The target is a peptidyl-prolyl cis-trans isomerase from a Bacteroidota bacterium: MKNITLIFLTLFIFGCSESTVKDSKEQETKKVEKPQATNDNKDHMYAIINTNKGEIKIELAYEVTPLTVANFVALAEGDMPNPYAESGVPYYDGLTFHRVMANFMIQGGDPLATGSGNPGYSFKDEFTYLKHDRPGTLSMANSGPGTNGSQFFITHKDTPWLDGKHTVFGYVVKGQDVVNLIEKGDIIGHIEIVRAGQSAEDFNAIAVFEELK

The starting binder is a nanobody: QVQLQESGGGLVQAGGSLRLSCAASERLDSILYVGWFRQGPGKEREFAAAIMWFFGFTYYADSVKGRFTISRDNDKNTVYLQMNSLKPDDTAVYYCAAESGFLLRLVLRREGMDYWGQGTQVTVSS

Predicted complex (target, then binder):
């Protein structure tokens, strides 16, 4: 929000911003704060989960696990038809972390808050070289092979016994302290998807999901 | 038990503006969404606008986006709907509604609302 002006004149106009919540975008040119700001010209995709306890910023592995990331992004942006939210309303908005297990993980993304809810479909696992090898691993909850829906979890620690059983599709890059503070019933207000670079901008979640499901 | 009371309806010429208010009888801390539905003549009640109370995120039906603005005053437990550039098709009874989001979430759908106001008439004349 800024700028300037030159109209003239002499004046310092401080239009203080009217911030508008509905169009928050992070600008990559403003500052790349992450370790991956290696300036290697790689593109990145992030999810910023806004919770009542703060924000959790996650780098999404959209090139390694494109099917799983496509599902998550389409749900987060309200692009996936489902029986719960009005058309165009983001699926995860207002859902809770319905299952939190101390020293293990936080789990959310169930519109029924019971562990049994799904977006009206399921899809196959997408196992890659990504592992549950650190705190802040983002992975899909499931009820067995090929039962991915909308539920996800974020780990408090490494959980290597889950490798090969749950699809890892991202890692927390900021806000692990928020993850560690989340309690059962805490709320996801919104999940903002930030696309840094052209390949991330070109990632069409619905088309990718339909192609790869 | 939350009670919702709307005010601010009335008759206005096309192109004009009105501001609706919805005051809650008690704190809205346990309410996930507060917003407005409207029912035009011969039509079903439809979503118009809502605000997620704690976070402040706002949501609009396509038919009102850019013309209506929802806002809140936390201290007064009140939600406002500023309606600009009104058209005859905006003629409706406007209902304030609130969704706790407890358990079965039908997000911003009529069937998901737990509390309803009595409605206020807005009439936009040509």
């Amino acid at each position: 929000m800024k700028n300037i002006t030159l109209i003239f004149l002499t004046l310092f106009i401080f239009g203080c911003s009217e911030s508008t919540v509905k169009d928050s975008k992070e600008q990559e040119t403003k500052k790349v704060e992450k370790p991956q700001a290696t300036n290697d010209n790689k593109d990145h995709m992030y999810a910023i989960i806004n919770t009542n306890k703060g924000e959790i910023k996650i780098e999404l592995a959209y090139e390694v696990t494109p099917l799983t990331v496509a599902n998550f992004v389409a749900l987060a942006e309200g692009d996936m038809p489902n029986p719960y939210a009005e058309s165009g309303v983001p699926y995860y908005d207002g859902l809770t972390f319905h299952r939190v297990m101390a020293n293990f993980m936080i789990q959310g993304g169930d519109p029924l808050a019971t562990g049994s809810g799904n977006p009206g479909y399921s899809f196959k696992d997408e196992f890659t070289y990504l592992k549950h090898d650190r705190p802040g691993t983002l992975s899909m909850a499931n009820s067995g092979p090929g039962t991915n829906g909308s539920q996800f979890f974020i780990t408090h620690k490494d959980t290597p016994w889950l490798d090969g059983k749950h699809t890892v599709f991202g890692y927390v890059v900021k806000g692990q302290d928020v993850v560690n503070l989340i309690e059962k019933g805490d709320i996801i207000g919104h999940i903002e998807i930030v696309r840094a670079g052209q390949s991330a901008e070109d990632f069409n979640a619905i088309a990718v999901f339909e192609e790869l499901k | 038990q939350v009670q919702l009371q709307e005010s601010g309806g009335g008759l206005v010429q096309a192109g004009g503006s009105l501001r609706l208010s919805c005051a809650a009888s008690e704190r809205l801390d346990s309410i996930l969404y507060v917003g407005w539905f409207r029912q035009g003549p011969g039509k079903e009640r439809e979503f118009a606008a809502a605000i997620m109370w704690f976070f402040g995120f706002t949501y609009y039906a396509d038919s009102v986006k850019g013309r209506f603005t929802i806002s809140r005053d936390n201290d007064k437990n009140t939600v406002y709907l500023q309606m600009n550039s009104l058209k005859p098709d905006d003629t409706a009874v406007y209902y304030c509604a609130a969704e706790s989001g407890f358990l079965l979430r039908l997000v911003l759908r009529r069937e998901g609302m737990d509390y309803w106001g009595q409605g206020t008439q807005v009439t936009v004349s040509s």

The site has two neighboring parts. The nanobody's CDR1 and CDR2 loops cover target residues Asn50 to Asn52, Asp93, Gly94, Gly189 and His190, while CDR3 runs along a target loop that includes Tyr84, Ala85, Glu86 and Val89. Numbering is sequential along each chain, with no antibody scheme, and residues belong to the binder unless identified as the target's.

All the complexes here are computer models, and every binding outcome is a prediction drawn from them. Each step is compared with the working design, the best one up to that point.

## Step 1: F55L

With F55L in CDR2, the nanobody is expected to be a much weaker binder. Phe55 rests against target Thr51, Asn52 and Gly189, whereas the leucine variant cannot be placed reliably. Leucine is also hydrophobic, but it probably covers this patch less well than a flat ring. Phe55 stays.

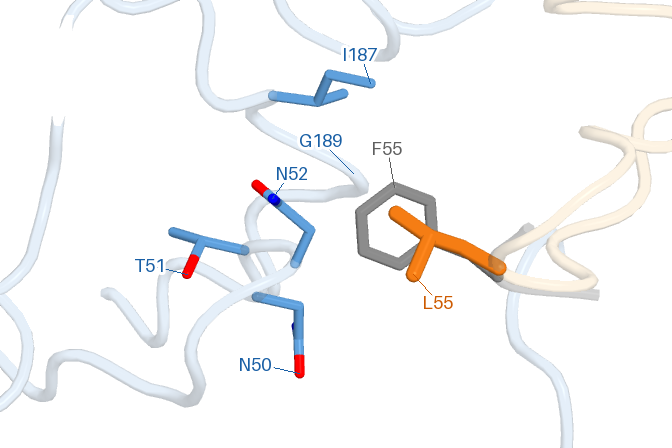
F55L near target Asn50, Thr51, Asn52, Ile187 and Gly189, with the old side chain in gray, the new one in orange and target residues in blue. These views use one predicted model apiece and draw its polar contacts as dashes; the text counts only contacts that most of the models share.

## Step 2: L103I

L103I in CDR3 leaves predicted binding about the same. Neither isomer holds a steady contact with the target, so moving the side chain's branch point has little to affect. The working design keeps leucine.

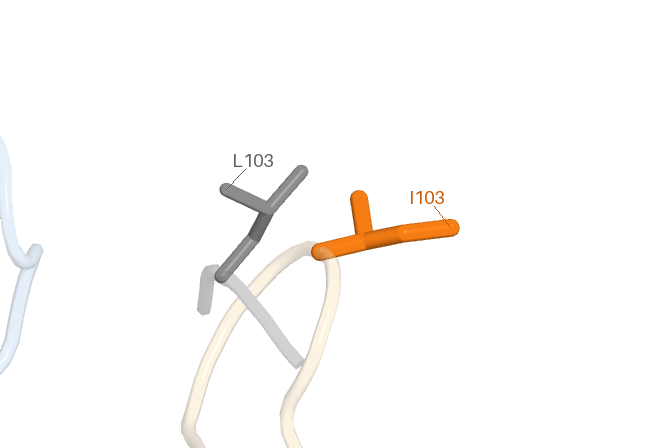
L103I, with no target residue close enough to draw.

## Step 3: L32F and G56L

Combining L32F in CDR1 with G56L in CDR2 gives what is expected to be a far weaker binder. Leu32 lies against target Gly94, and Gly56 only grazes target Val21. With both enlarged, no dependable pose emerges. Either could cause crowding, and losing glycine may also strain CDR2. Neither substitution is kept.

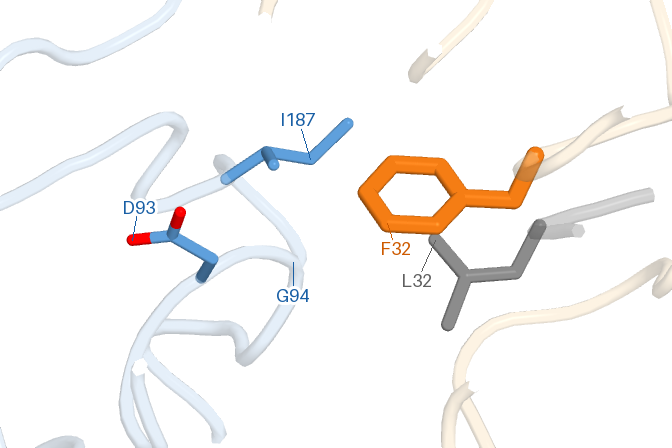
L32F with target Asp93, Gly94 and Ile187.

## Step 4: F55Y

The F55Y variant is expected to bind much more weakly. The packing on target Thr51, Asn52 and Gly189 gives way to an uncertain pose, although tyrosine adds only a hydroxyl. Taken with step 1, this suggests a snug spot that favors a ring with no polar tip. Phenylalanine remains.

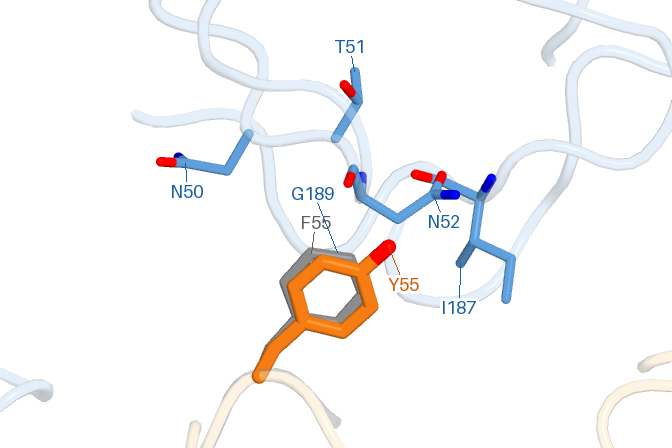
F55Y laid onto the earlier design's pose, with target Asn50, Thr51, Asn52, Ile187 and Gly189.

## Step 5: L32S

A weaker binder is expected from L32S. Serine loses leucine's contact with target Gly94, the pose shifts, and Phe102 takes up a contact there instead. Glycine has no side chain and leaves its backbone open to packing, which a small polar residue seems poorly equipped to provide. Leu32 is retained.

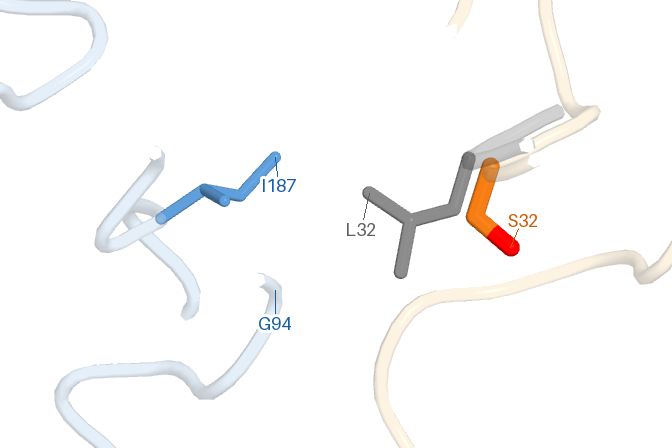
L32S with target Gly94 and Ile187.

## Step 6: G56S and R109W

G56S together with R109W in CDR3 is expected to make a weaker binder. Arg109 hydrogen-bonds to the backbone of target Asn82, Tyr84 and Ala85 and leans on target Glu86. Neither Trp109 nor Ser56 makes a lasting contact.

The pose moves, bringing Leu32 against target Ile187 but costing Val107 its packing on target Ala85 and its backbone hydrogen bonds to target Tyr84 and Glu86. Losing arginine's long reach and multiple hydrogen-bond donors is a plausible cause, though the serine may contribute. Both substitutions are dropped.

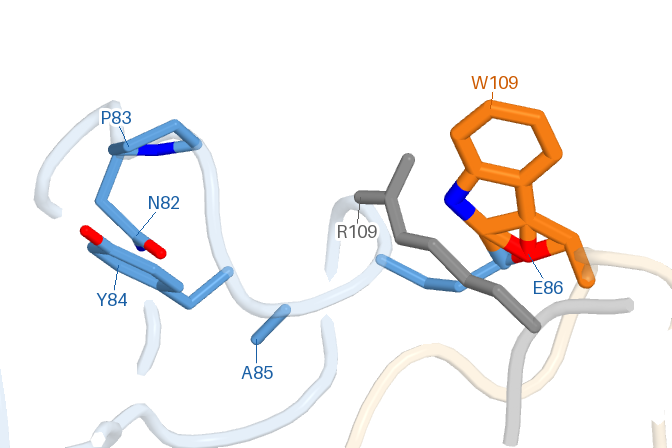
R109W with target Asn82, Pro83, Tyr84, Ala85 and Glu86.

## Step 7: V107T

With V107T in CDR3, the nanobody is expected to be a stronger binder. Threonine keeps valine's backbone hydrogen bonds to target Tyr84 and Glu86 and its packing on target Ala85, so the contacts do not explain the gain. The two have nearly the same shape, and a hydroxyl may suit these partly polar surroundings better than a methyl. V107T joins the working design.

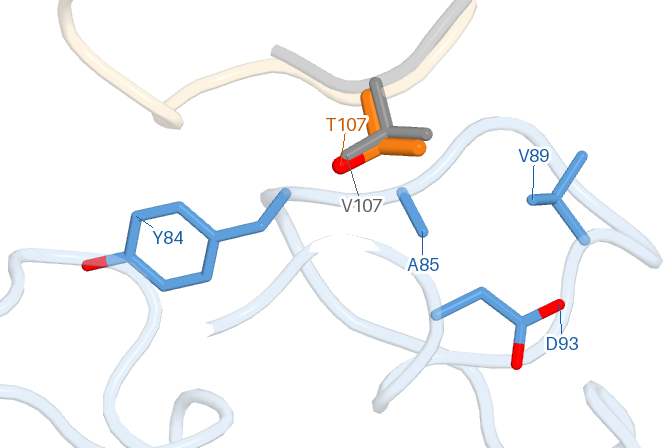
V107T with target Tyr84, Ala85, Val89 and Asp93.

## Step 8: M52Y and L104A

M52Y in CDR2 and L104A in CDR3 together are expected to weaken binding greatly. Met52 fits against target Asp93 and Gly189, while Leu104 only brushes target Gly94, Pro111 and Leu112. The variant has no convincing pose. A rigid ring may not fit where flexible methionine does, but the pair leaves the cause open. Neither is carried forward.

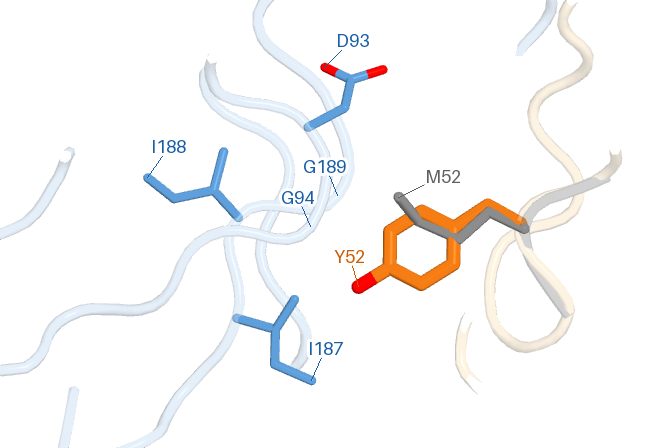
M52Y laid onto the earlier design's pose, with target Asp93, Gly94, Ile187, Ile188 and Gly189.

## Step 9: F54S and L104N

Pairing F54S in CDR2 with L104N yields an expected stronger binder. The pose shifts, Ser54 gives up phenylalanine's packing on target Asn52, and Asn104 retains only a faint touch on target Leu112. These losses do not account for the improvement. Smaller polar residues at the rim may let the loops settle better, though neither can be credited alone. Both enter the working design.

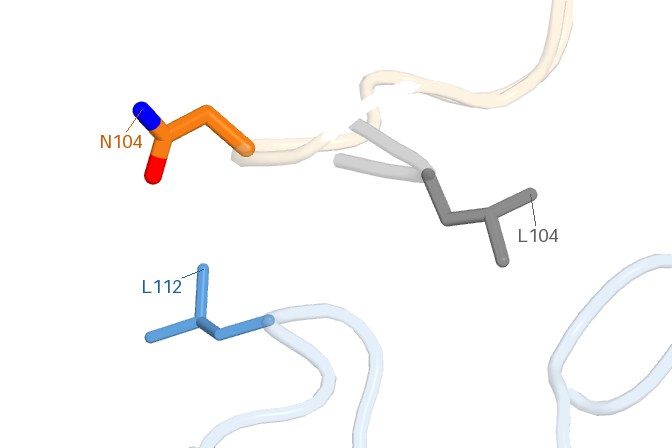
L104N near target Leu112, with the old binder laid onto the new pose.

## Step 10: T107P and R110E

T107P and R110E, both in CDR3, produce what is expected to be a much weaker binder. Pro107 packs against target Tyr84 and Ala85, but the backbone hydrogen bonds to target Tyr84 and Glu86 disappear. Phe47 also loses contact with target Glu86, and Arg109 with target Ala85.

Proline has no backbone NH to donate and restricts the loop's shape, making it the likelier cause. Position 110 has no steady contact in either form, although its charge reversal could matter. The working design is unchanged.

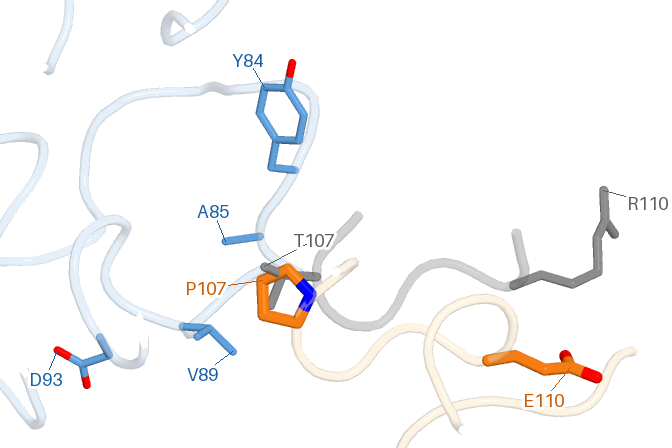
T107P and R110E, with target Tyr84, Ala85, Val89 and Asp93.

## Step 11: M52H and R105T

A far weaker binder is expected when M52H is combined with R105T in CDR3. Met52 contacts target Asp93 and Gly189, and Arg105 hydrogen-bonds to the backbone of target Gly94 while lying along target Leu95. The variant cannot be positioned with confidence. Histidine is less pliable than methionine and threonine lacks arginine's reach, so either could be responsible. Both are set aside.

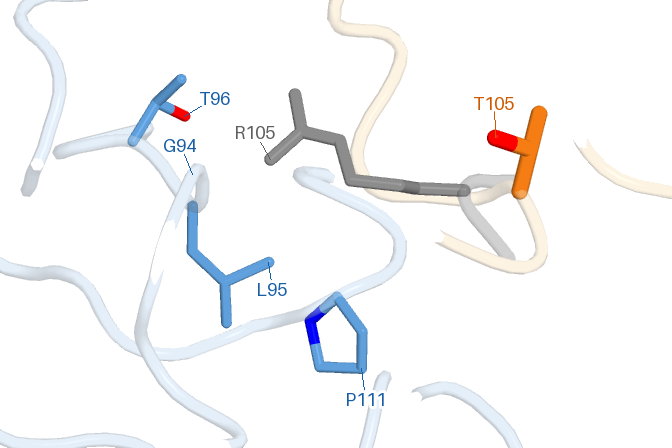
R105T laid onto the earlier design's pose, with target Gly94, Leu95, Thr96 and Pro111.

## Step 12: L32G and R105I

L32G with R105I is expected to bind far more weakly. Gly32 no longer covers target Gly94. Ile105, whose side chain cannot hydrogen-bond, loses arginine's hold on target Gly94 and Leu95 and merely skims target Tyr84 and Pro111. Leu106 comes off target Tyr84 as well.

Phe102 gains contacts with target Gly94 and Ile187, apparently too little to compensate. Step 5 suggests that losing Leu32 explains some of the decline. Leu32 and Arg105 stay.

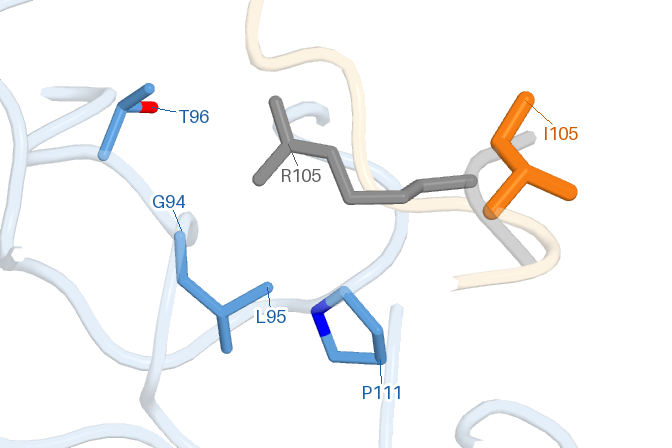
R105I with target Gly94, Leu95, Thr96 and Pro111.

## Step 13: Y33F

Y33F in CDR1 makes an equally strong binder, or nearly so, by prediction. Tyr33 hydrogen-bonds to the backbone of target Asp93, while phenylalanine sits in light contact with target Asp93 and Gly94. That bond seems to add little, perhaps because water can replace it. The working design keeps tyrosine.

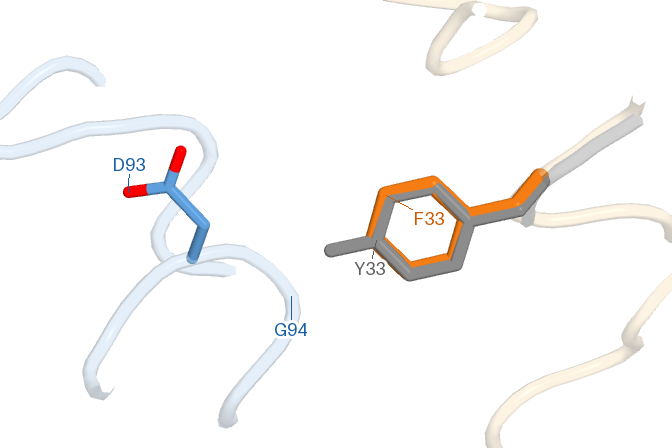
Y33F with target Asp93 and Gly94.

## Step 14: S54N

Expected binding hardly changes with S54N. Neither serine nor asparagine engages the target consistently, which fits an exposed position where either small polar residue will do. Ser54 remains.

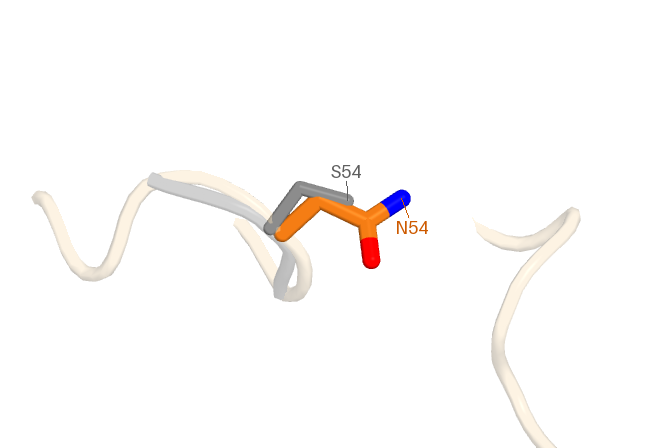
S54N, with no target residue near enough to be shown.

## Step 15: Y33P

Y33P is expected to give a much weaker binder. Proline loses the hydrogen bond to target Asp93, and the pose shifts. Leu32, Phe47 and Met52 lose their contacts with target Gly94, Glu86 and Asp93, respectively. New ones form from Ile31 to target Ile187, Arg105 to target Tyr84, and Leu106 to target Asp93.

Since phenylalanine is tolerated, the likely problem is the missing ring or proline's constraint on the backbone. Tyr33 is kept.

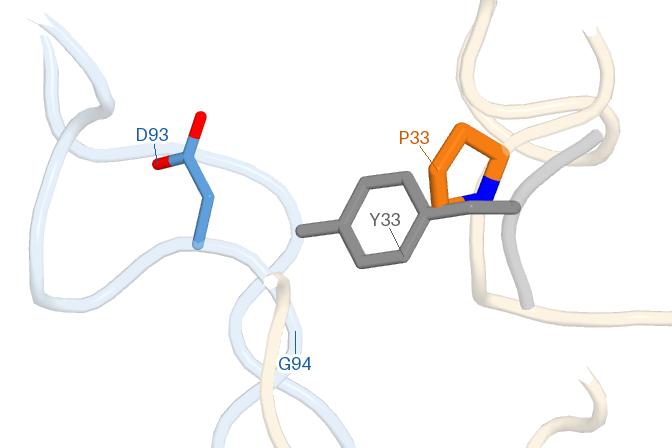
Y33P with target Asp93 and Gly94.

## Step 16: F102G

F102G in CDR3 is expected to give a stronger binder. Position 102 has no steady target contact before or after, but neighboring Leu103 now packs on target Ala113. Removing the ring and freeing the backbone may allow the loop to reach that spot. F102G is carried forward.

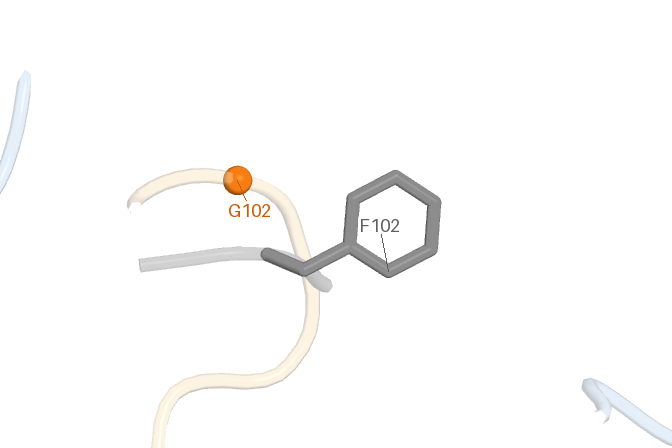
F102G with the old binder laid onto the new pose, and no target residue close enough to draw.

## What this target wants

The best design overall carries F54S, F102G, L104N and V107T: QVQLQESGGGLVQAGGSLRLSCAASERLDSILYVGWFRQGPGKEREFAAAIMWSFGFTYYADSVKGRFTISRDNDKNTVYLQMNSLKPDDTAVYYCAAESGGLNRLTLRREGMDYWGQGTQVTVSS

It is expected to be a much stronger binder than the starting nanobody, and its interface is modeled with confidence.

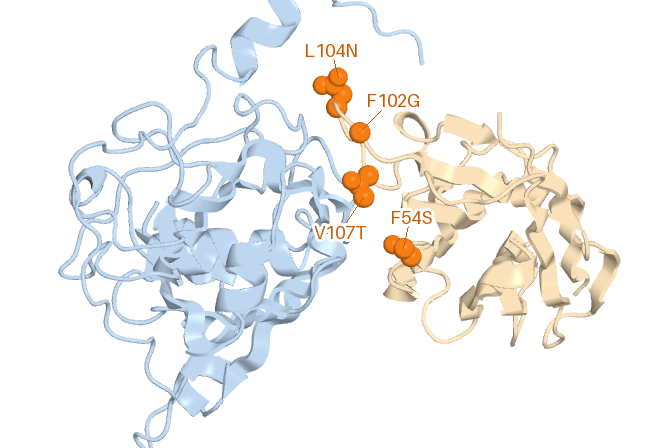
The whole final complex, with the target in pale blue, the binder in pale orange and the side chains that differ from the start as orange spheres.

On one side of the site, the predictions favor close-fitting nonpolar side chains: Phe55 on target Thr51, Asn52, Ile187 and Gly189, and Leu32 on target Gly94. Position 33 accepts either tyrosine or phenylalanine. Met52 lies on target Asp93 and Gly189, though it is only ever replaced in paired substitutions. Phe57, against target Asn50, Gly189 and His190, and Tyr59, hydrogen-bonded to target Asp93, also carry the interface but are untested.

Along CDR3, the predictions favor hydrogen bonds to the target's backbone. Thr107 pairs with target Tyr84 and Glu86, and Arg105 bonds to target Gly94 and Pro111, while Arg109 lies along target Tyr84 to Glu86. Both arginines look worth keeping, again on evidence from pairs. Around these anchors, the models prefer glycine at 102 and, as a pair, small polar residues at 54 and 104.

The predictions argue against leucine or tyrosine at 55, small residues at 32 and proline at 33. Less certainly, they also disfavor proline at 107, rings at 52 and short side chains at 105.